# Mutating a nanobody against an Azotobacter DUF1654 protein

Target, a DUF1654 domain-containing protein from the Azotobacter group: MSFRAPVISHQNQISSYHRLVRRINHQVLSSPKAMAERQAILAPGPRDYPEDWERLLGEIEESDNVEMTRREDGSIHIRWSWPEQ

Starting nanobody, numbered sequentially along the chain: QVQLQESGGGLVQPGGSLRLSCAASGFTSDHTTMNWVRQAPGEGREWVSSINNEEPRRYYADSVKGRFTIARDNVKNTLYLLMDSLKSDDTAVYYCARFQLFTLDGRKLGFSWGQGTQVTVSS

The predicted pose of the binder on its target:
């Protein structure tokens, strides 16, 4: 009888970036102030990997509708626009 | 392809009620945050309300809190905005929207809008 162990290490790498993305999306989308002002301050958490954070910043820089400013403490300020139809 | 189609707008007197609907296709709306955004004549777009897919959490702009209710029917893949106690300041085109700051597959920001439905509140 074969033992089926979960594939953990590859999924853990994907999972860490996915956790970061979900946390950041949730922070912004569940904040009435952020949504009303179309801006937010985002920071890496104590459980985020630096490489995941830098990947996220690269994705933000590639966005057409988001302006990003890096802050000296390692956080970022983002401002977005609601796109035209 | 993501498609959103709003309906239910109309002309109503102050104090009246309307229910807006947004039929969604091309994605399962119960797996993403959905939003209502409005645009009054000559103004920019203003966020109105959101519903989150985790523990359905409802959020409202201060200007509509207590008067509007966002809801989702996962069977019909349909988003609703129940508007009560309407005021002239609520006159706008109302859009349902899917907004994701980032996707899990590394795509750019996902903004999907419907065509909008007109709500007019006048005496």
């Amino acid at each position: 009888m074969s033992f089926r162990a979960p594939v953990i290490s590859h999924q853990n790498q994907i999972s860490s970036y996915h956790r970061l993305v979900r946390r950041i999306n949730h922070q912004v989308l569940s904040s009435p102030k952020a949504m009303a002002e179309r801006q937010a301050i985002l920071a890496p958490g104590p459980r985020d990997y630096p490489e995941d954070w830098e990947r996220l910043l690269g994705e933000i820089e590639e966005s057409d509708n988001v302006e990003m400013t890096r802050r000296e403490d390692g956080s970022i300020h983002i401002r977005w626009s609601w796109p035209e139809q | 392809q993501v498609q959103l189609q709003e309906s239910g707008g109309g002309l109503v007197q102050p104090g009246g009620s309307l229910r807006l609907s947004c039929a969604a296709s091309g994605f399962t709306s119960d797996h993403t945050t959905m939003n209502w955004v409005r645009q009054a004549p000559g103004e920019g777009r203003e966020w109105v309300s959101s519903i989150n897919n985790e523990e359905p959490r409802r959020y409202y702009a201060d200007s509509v809190k207590g008067r509007f209710t966002i809801a989702r029917d996962n069977v019909k893949n349909t988003l609703y905005l129940l508007m009560d106690s309407l005021k002239s300041d609520d006159t706008a085109v109302y859009y349902c929207a899917r907004f994701q700051l980032f996707t899990l597959d590394g795509r750019k920001l996902g903004f999907s809008w419907g065509q909008g439905t007109q709500v007019t509140v006048s005496s």

Every structure and binding effect described here is a computed prediction, and none has been measured.

## Round 1

Problem: What happens when the starting binder, our first incumbent, receives R57→L and F102→M?

Solution: Predicted affinity is about the same, so the incumbent stays. In CDR3, methionine keeps phenylalanine's contacts with target L56 and I60 and its backbone hydrogen bond to N25, while trading I24 for V21 and E59. This hydrophobic patch apparently does not require a ring. Binder position 57, in CDR2, makes no lasting contact either way.

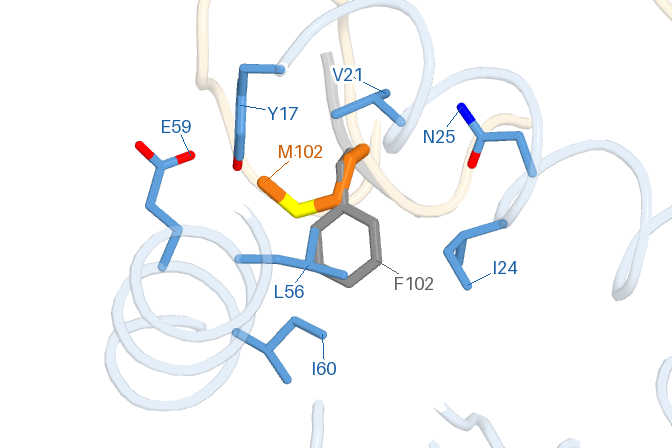
F102→M near target V21, L56 and I60, with the old side chain gray, the new one orange and target residues blue. Each close-up shows one of several predicted models, with close polar atoms joined by dashes; the description keeps to bonds found in a majority of the models.

## Round 2

Problem: How does the binder respond to R107→L, K108→Y, L109→Q and F111→S, all in CDR3?

Solution: Predicted affinity hardly moves, and the mutations are dropped. L107 settles against target E59, I60, S63 and V66, while Y108 exchanges a salt bridge to target D64 for contact with N65 and P83. However, Q109 loses target V66 and S111 loses target W82. Gains and losses may cancel.

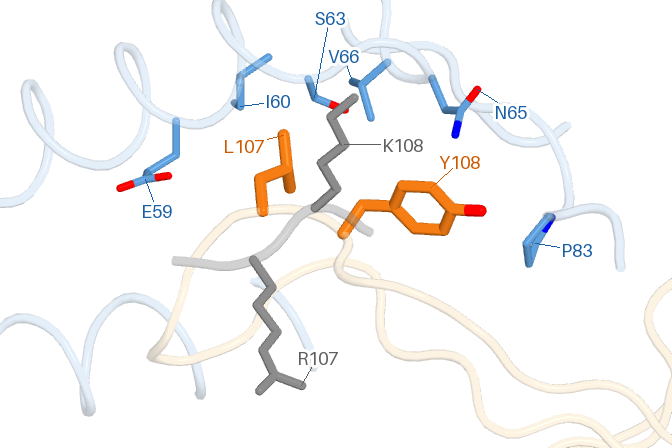
R107→L and K108→Y near target E59, I60, N65 and P83, with the old binder overlaid on the new pose.

## Round 3

Problem: What do the CDR3 mutations F99→W, L101→K and L104→V do?

Solution: Predicted affinity falls, and the incumbent holds. F99 lay against target L29 and W82, L101 against V28, and L104 against H18 and V21; their replacements only graze the target. The backbone hydrogen bonds from binder 101 and 102 to target N25 also vanish, suggesting that the loop sits less snugly.

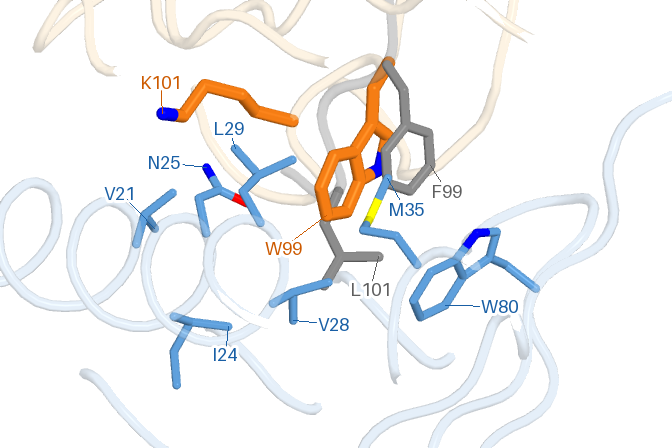
F99→W and L101→K near target N25, V28 and L29.

## Round 4

Problem: What follows from R58→Q in CDR2, with T103→S and G106→P in CDR3?

Solution: There is little change in predicted affinity, and nothing is kept. These binder positions at most brush the target, which may explain their tolerance. Binder L109 slips off target V66 at no evident cost.

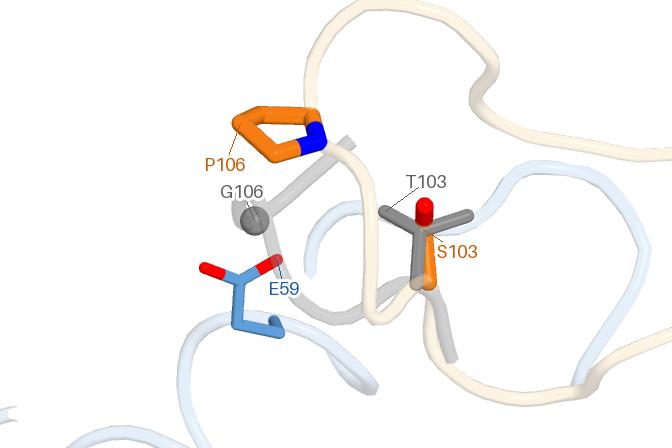
T103→S and G106→P, shown with target E59.

## Round 5

Problem: Where do T33→Y in CDR1 and L101→I in CDR3 take the binder?

Solution: Predicted affinity rises, making this the incumbent. Y33 retains contact with target L29 and is long enough to hydrogen-bond to H26. I101 preserves the contact with target V28 and the backbone bond to N25, and its branched hydrocarbon also meets W80. Either mutation, or both, could supply the gain.

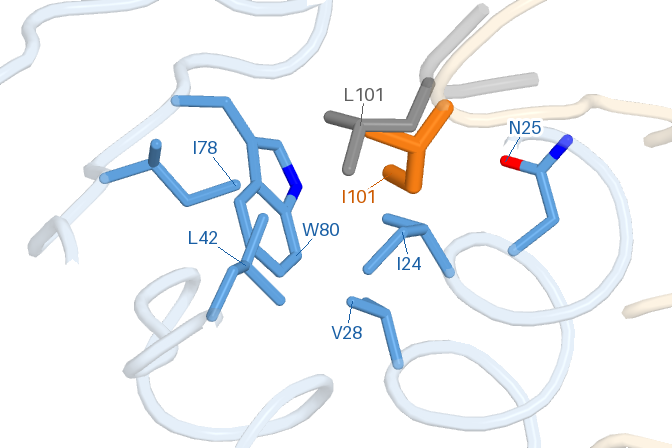
L101→I near target N25, V28 and W80.

## Round 6

Problem: What if CDR1 takes H31→D and Y33→L while CDR3 takes L104→E and K108→Y?

Solution: Predicted affinity is far lower, so the set is discarded. D31 gains a salt bridge to target R22 and Y108 reaches target E59. But L33 cannot hydrogen-bond to target H26, and E104 abandons target H18 and V21. A carboxylate is plausibly a poor substitute for leucine on that partly nonpolar surface.

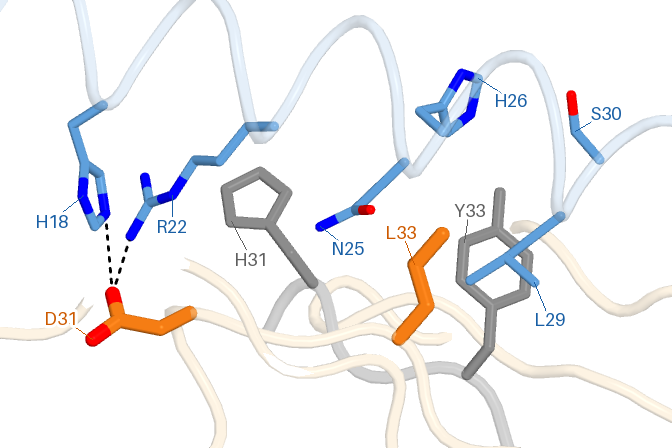
Y33→L and H31→D near target R22, H26 and L29.

## Round 7

Problem: How does the pair Y33→N and F102→Y fare?

Solution: The incumbent remains, as predicted affinity falls. The shorter N33 still touches target L29 but loses the bond to H26. Y102 gives up target I24, L56, I60 and the N25 backbone bond, resting on V21 instead. Neighboring binder I101 shifts from target V28 and W80 to I24. The added hydroxyl may be awkward in this hydrophobic patch.

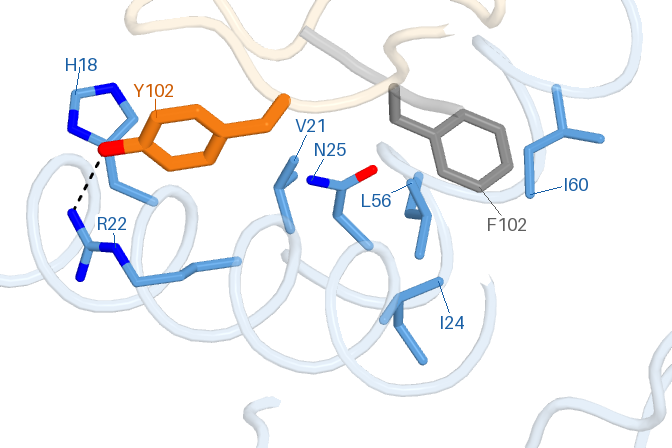
F102→Y near target V21, I24, L56 and I60.

## Round 8

Problem: What is the effect of F99→N, F102→L, L104→V and L109→R in CDR3?

Solution: Predicted affinity is lower, and none carries forward. L102 and V104 keep their predecessors' partners. Polar N99, however, largely releases target L29, M35 and W82, and charged R109 leaves target N65 and V66. Lost hydrophobic packing is a likely cause.

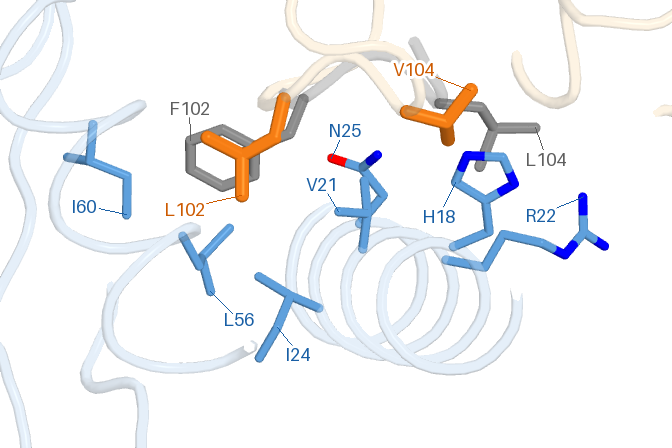
F102→L and L104→V near target H18, V21, L56 and I60.

## Round 9

Problem: What comes of the consecutive CDR3 mutations R107→P, K108→G and L109→M?

Solution: Predicted affinity is higher, and this design takes over. In the previous incumbent, neither R107 nor K108 held a steady contact. Now P107 rests on target E62, G108 skims E59 and S63, and flexible M109 reaches W80 as well as N65 and V66. Binder F102 also gains target L42. Proline and glycine may favor a useful turn, though their effect cannot be separated from methionine's.

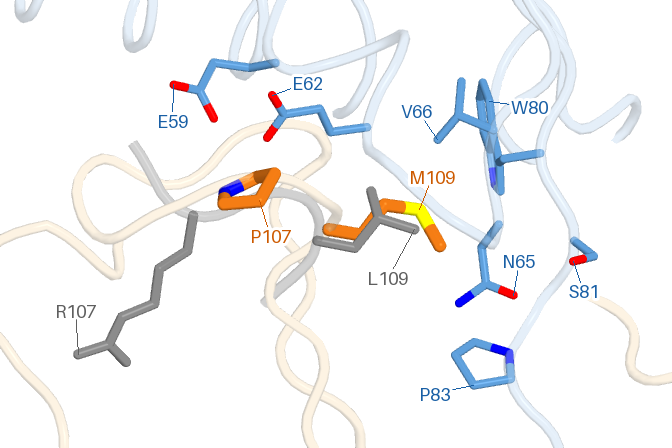
L109→M and R107→P near target E62, V66 and W80.

## Round 10

Problem: How do N52→S in CDR2 and G108→Y in CDR3 compare with the incumbent?

Solution: Predicted affinity falls sharply, and both are dropped. Faint contacts with target H26, E59 and S63 disappear, and binder P107 leaves target E62, although binder H31 gains a hydrogen bond to target R22. These shifts hardly explain so large a fall. Y108 was tolerated in round 2, so perhaps glycine matters specifically in the loop containing P107.

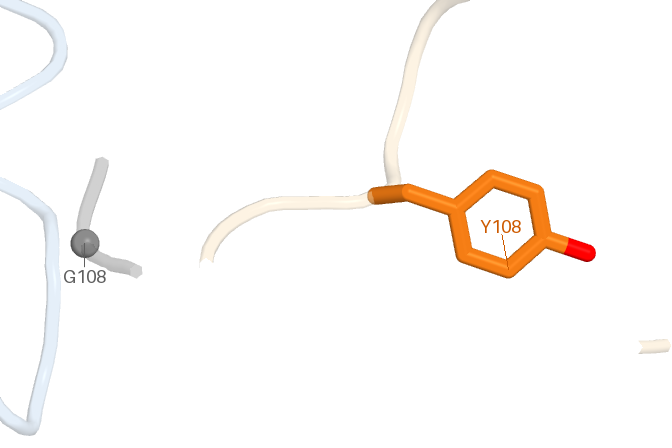
G108→Y, with the old binder overlaid on the new pose and no target residue near enough to draw.

## Round 11

Problem: What happens with I101→L, F102→V, G106→E and M109→K in CDR3?

Solution: Predicted affinity stays roughly level, leaving the incumbent in place. L101 trades target V28 and W80 for I78. V102 trades target I24 and L42 for V21, retaining L56 and I60. E106 and K109 find no stable partner. Both backbone bonds to target N25 survive, which may help the loop tolerate the lost packing.

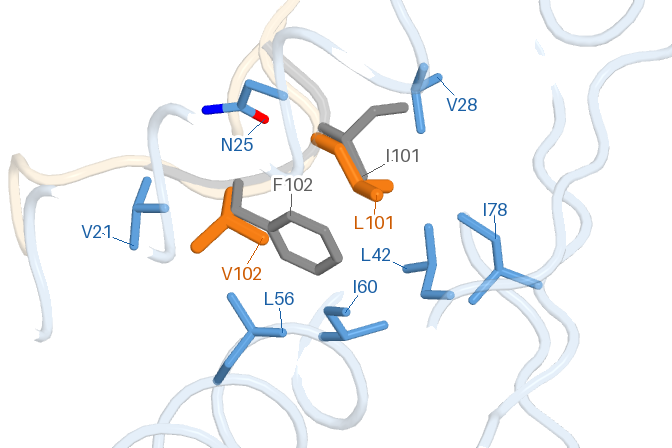
F102→V and I101→L near target V21, N25, L56 and I78.

## Round 12

Problem: What does Y59→A in CDR2 do alongside F102→Y?

Solution: Predicted affinity is lower, so the incumbent stands. A59 still touches target S30 and P32, though alanine offers much less surface. Y102 keeps target L56 and the N25 bond but exchanges I24, L42 and I60 for Y17, V21 and E59. As in round 7, tyrosine loses nonpolar partners, but again it is not tested alone.

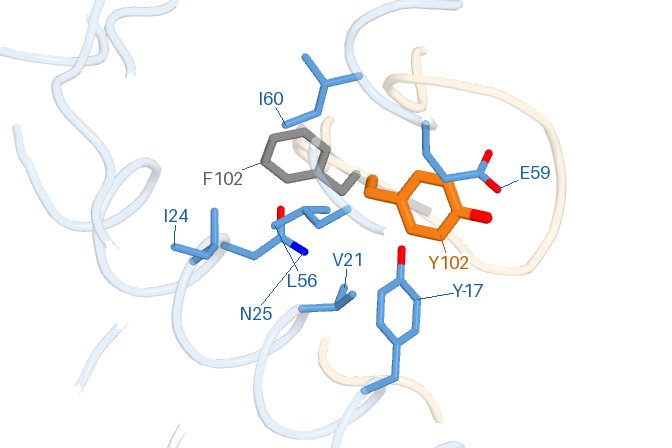
F102→Y near target Y17, V21, L56 and E59.

## Round 13

Problem: Suppose CDR2 receives S50→V and R58→T, and CDR3 receives F99→L and F102→V. What results?

Solution: Predicted affinity rises, and all four enter the incumbent. L99 keeps target W82 but releases L29 and M35. V102 sits against target V21, L56 and I60, with the N25 bond intact. V50 and T58 make little or no contact. Elsewhere, binder H31 hydrogen-bonds to target R22, and binder G108 forms a backbone-to-backbone bond with target E59. Smaller side chains may let the loops settle differently.

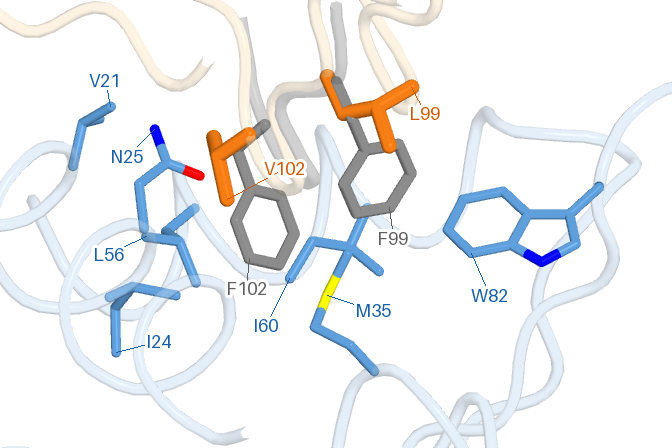
F102→V and F99→L near target V21, L56, I60 and W82.

## Round 14

Problem: How does the binder take Y33→F with L99→K, Q100→I and P107→L in CDR3?

Solution: Predicted affinity is much lower, and the set is rejected. I100 gains target L29, M35, W80 and W82, but K99 disengages and L107 loses target E62. Lacking the hydroxyl, F33 cannot bond to target H26. The bonds from binder H31 to target R22 and binder I101 to target N25 also go. The extra hydrophobic contact apparently cannot repay these losses.

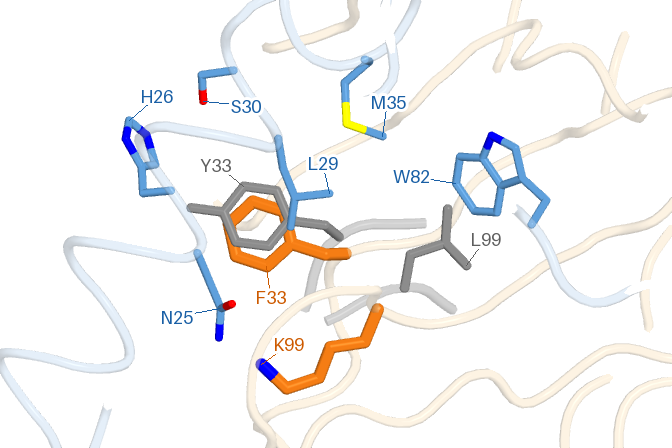
Y33→F and L99→K near target H26, L29 and W82.

## Round 15

Problem: What about the hydrophobic substitutions Y59→L, L99→V, I101→M and V102→I?

Solution: Predicted affinity falls, and the incumbent is retained. Every mutated position keeps its partners, and V99 adds target L29. The only loss is between binder F111 and target W80, so the contacts offer little explanation.

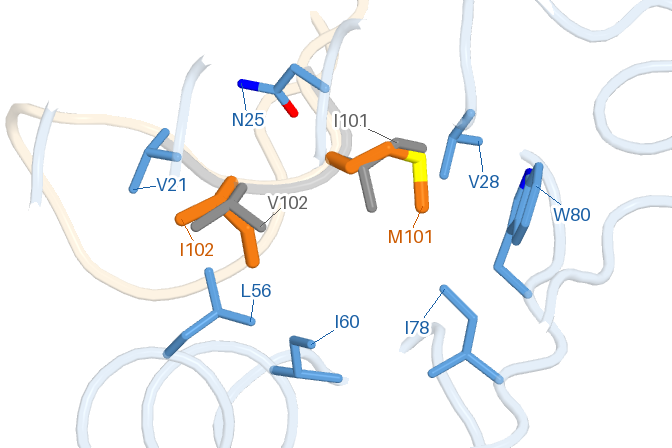
V102→I and I101→M near target V21, N25, V28 and W80.

## Round 16

Problem: What results from combining Y59→M with L99→F?

Solution: This pair has lower predicted affinity and is set aside. M59 keeps target S30 and P32, while F99 spreads across target L29, M35, W80 and W82. Meanwhile, binder V102 loses target I60 and binder F111 loses target W80. The larger ring may displace other contacts, or the missing tyrosine may matter.

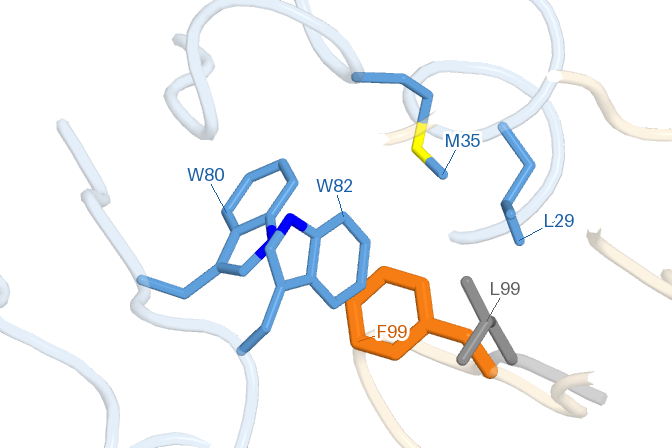
L99→F near target L29, M35, W80 and W82.

## Round 17

Problem: How do S29→F and D30→S in CDR1 perform with the reversion V50→S?

Solution: Predicted affinity is essentially unchanged, as is the choice of incumbent. Binder positions 29 and 30 remain unengaged, and S50 only brushes target L29 and M35. Binder H31 loses its hold on target R22, suggesting that this bond is dispensable.

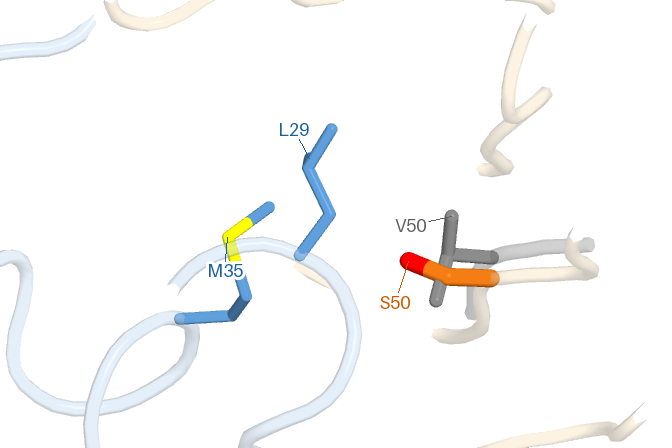
V50→S near target L29 and M35.

## Round 18

Problem: What happens when L99→F comes with P56→S in CDR2 and G106→E in CDR3?

Solution: Predicted affinity holds about steady, and the incumbent stays. S56 and E106 contribute little contact, while F99 covers the same patch as in round 16, again with binder V102 and F111 losing partners. Binder E54 gains a salt bridge to target R22, and binder Y33 loses its bond to target H26. The comparison points toward Y59→M as the liability in round 16, although the new salt bridge could be compensating here.

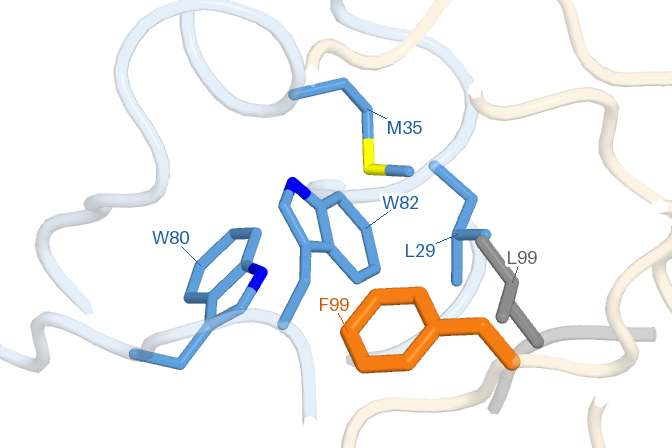
L99→F beside target L29, M35, W80 and W82.

## What this target wants from a binder

The best design comes from round 13, with a confidently modelled interface and far higher predicted affinity than the start. It carries T33→Y, S50→V, R58→T, F99→L, L101→I, F102→V, R107→P, K108→G and L109→M.

Final sequence: QVQLQESGGGLVQPGGSLRLSCAASGFTSDHTYMNWVRQAPGEGREWVSVINNEEPRTYYADSVKGRFTIARDNVKNTLYLLMDSLKSDDTAVYYCARLQIVTLDGPGMGFSWGQGTQVTVSS

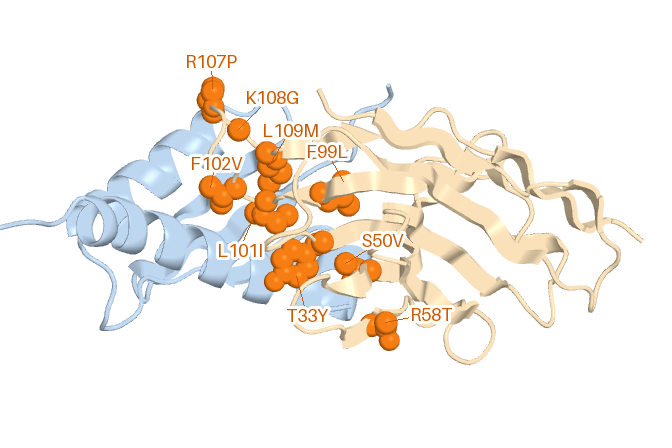
The final complex, with the target pale blue, the binder pale orange and side chains that differ from the start as orange spheres.

The predictions favor a largely hydrophobic CDR3, although mutations always came in groups, so individual preferences are inferred. Binder I101 and V102 offer their backbones to target N25 and their compact side chains to V21, V28, L56, I60 and W80. Leucine at binder 104 covers target Y17, H18 and V21, and leucine or phenylalanine at 99 meets W82. Binder P107, G108 and M109 together suit the surface around target E59, E62, V66 and W80.

Around that core, the predictions favor tyrosine at binder 33, against target H26 and L29, and at binder 59, against target S30 and P32. Binder R45, F111 and W113 gather around target W82, while binder W47 covers target P32 and M35; of these, only F111 was varied.

The predictions argue against replacing either tyrosine, placing polar or charged side chains at binder 99, 101 or 104, using tyrosine at 102, or putting a bulky residue after P107. They tend to favor added packing when it leaves the backbone bonds to target N25 intact.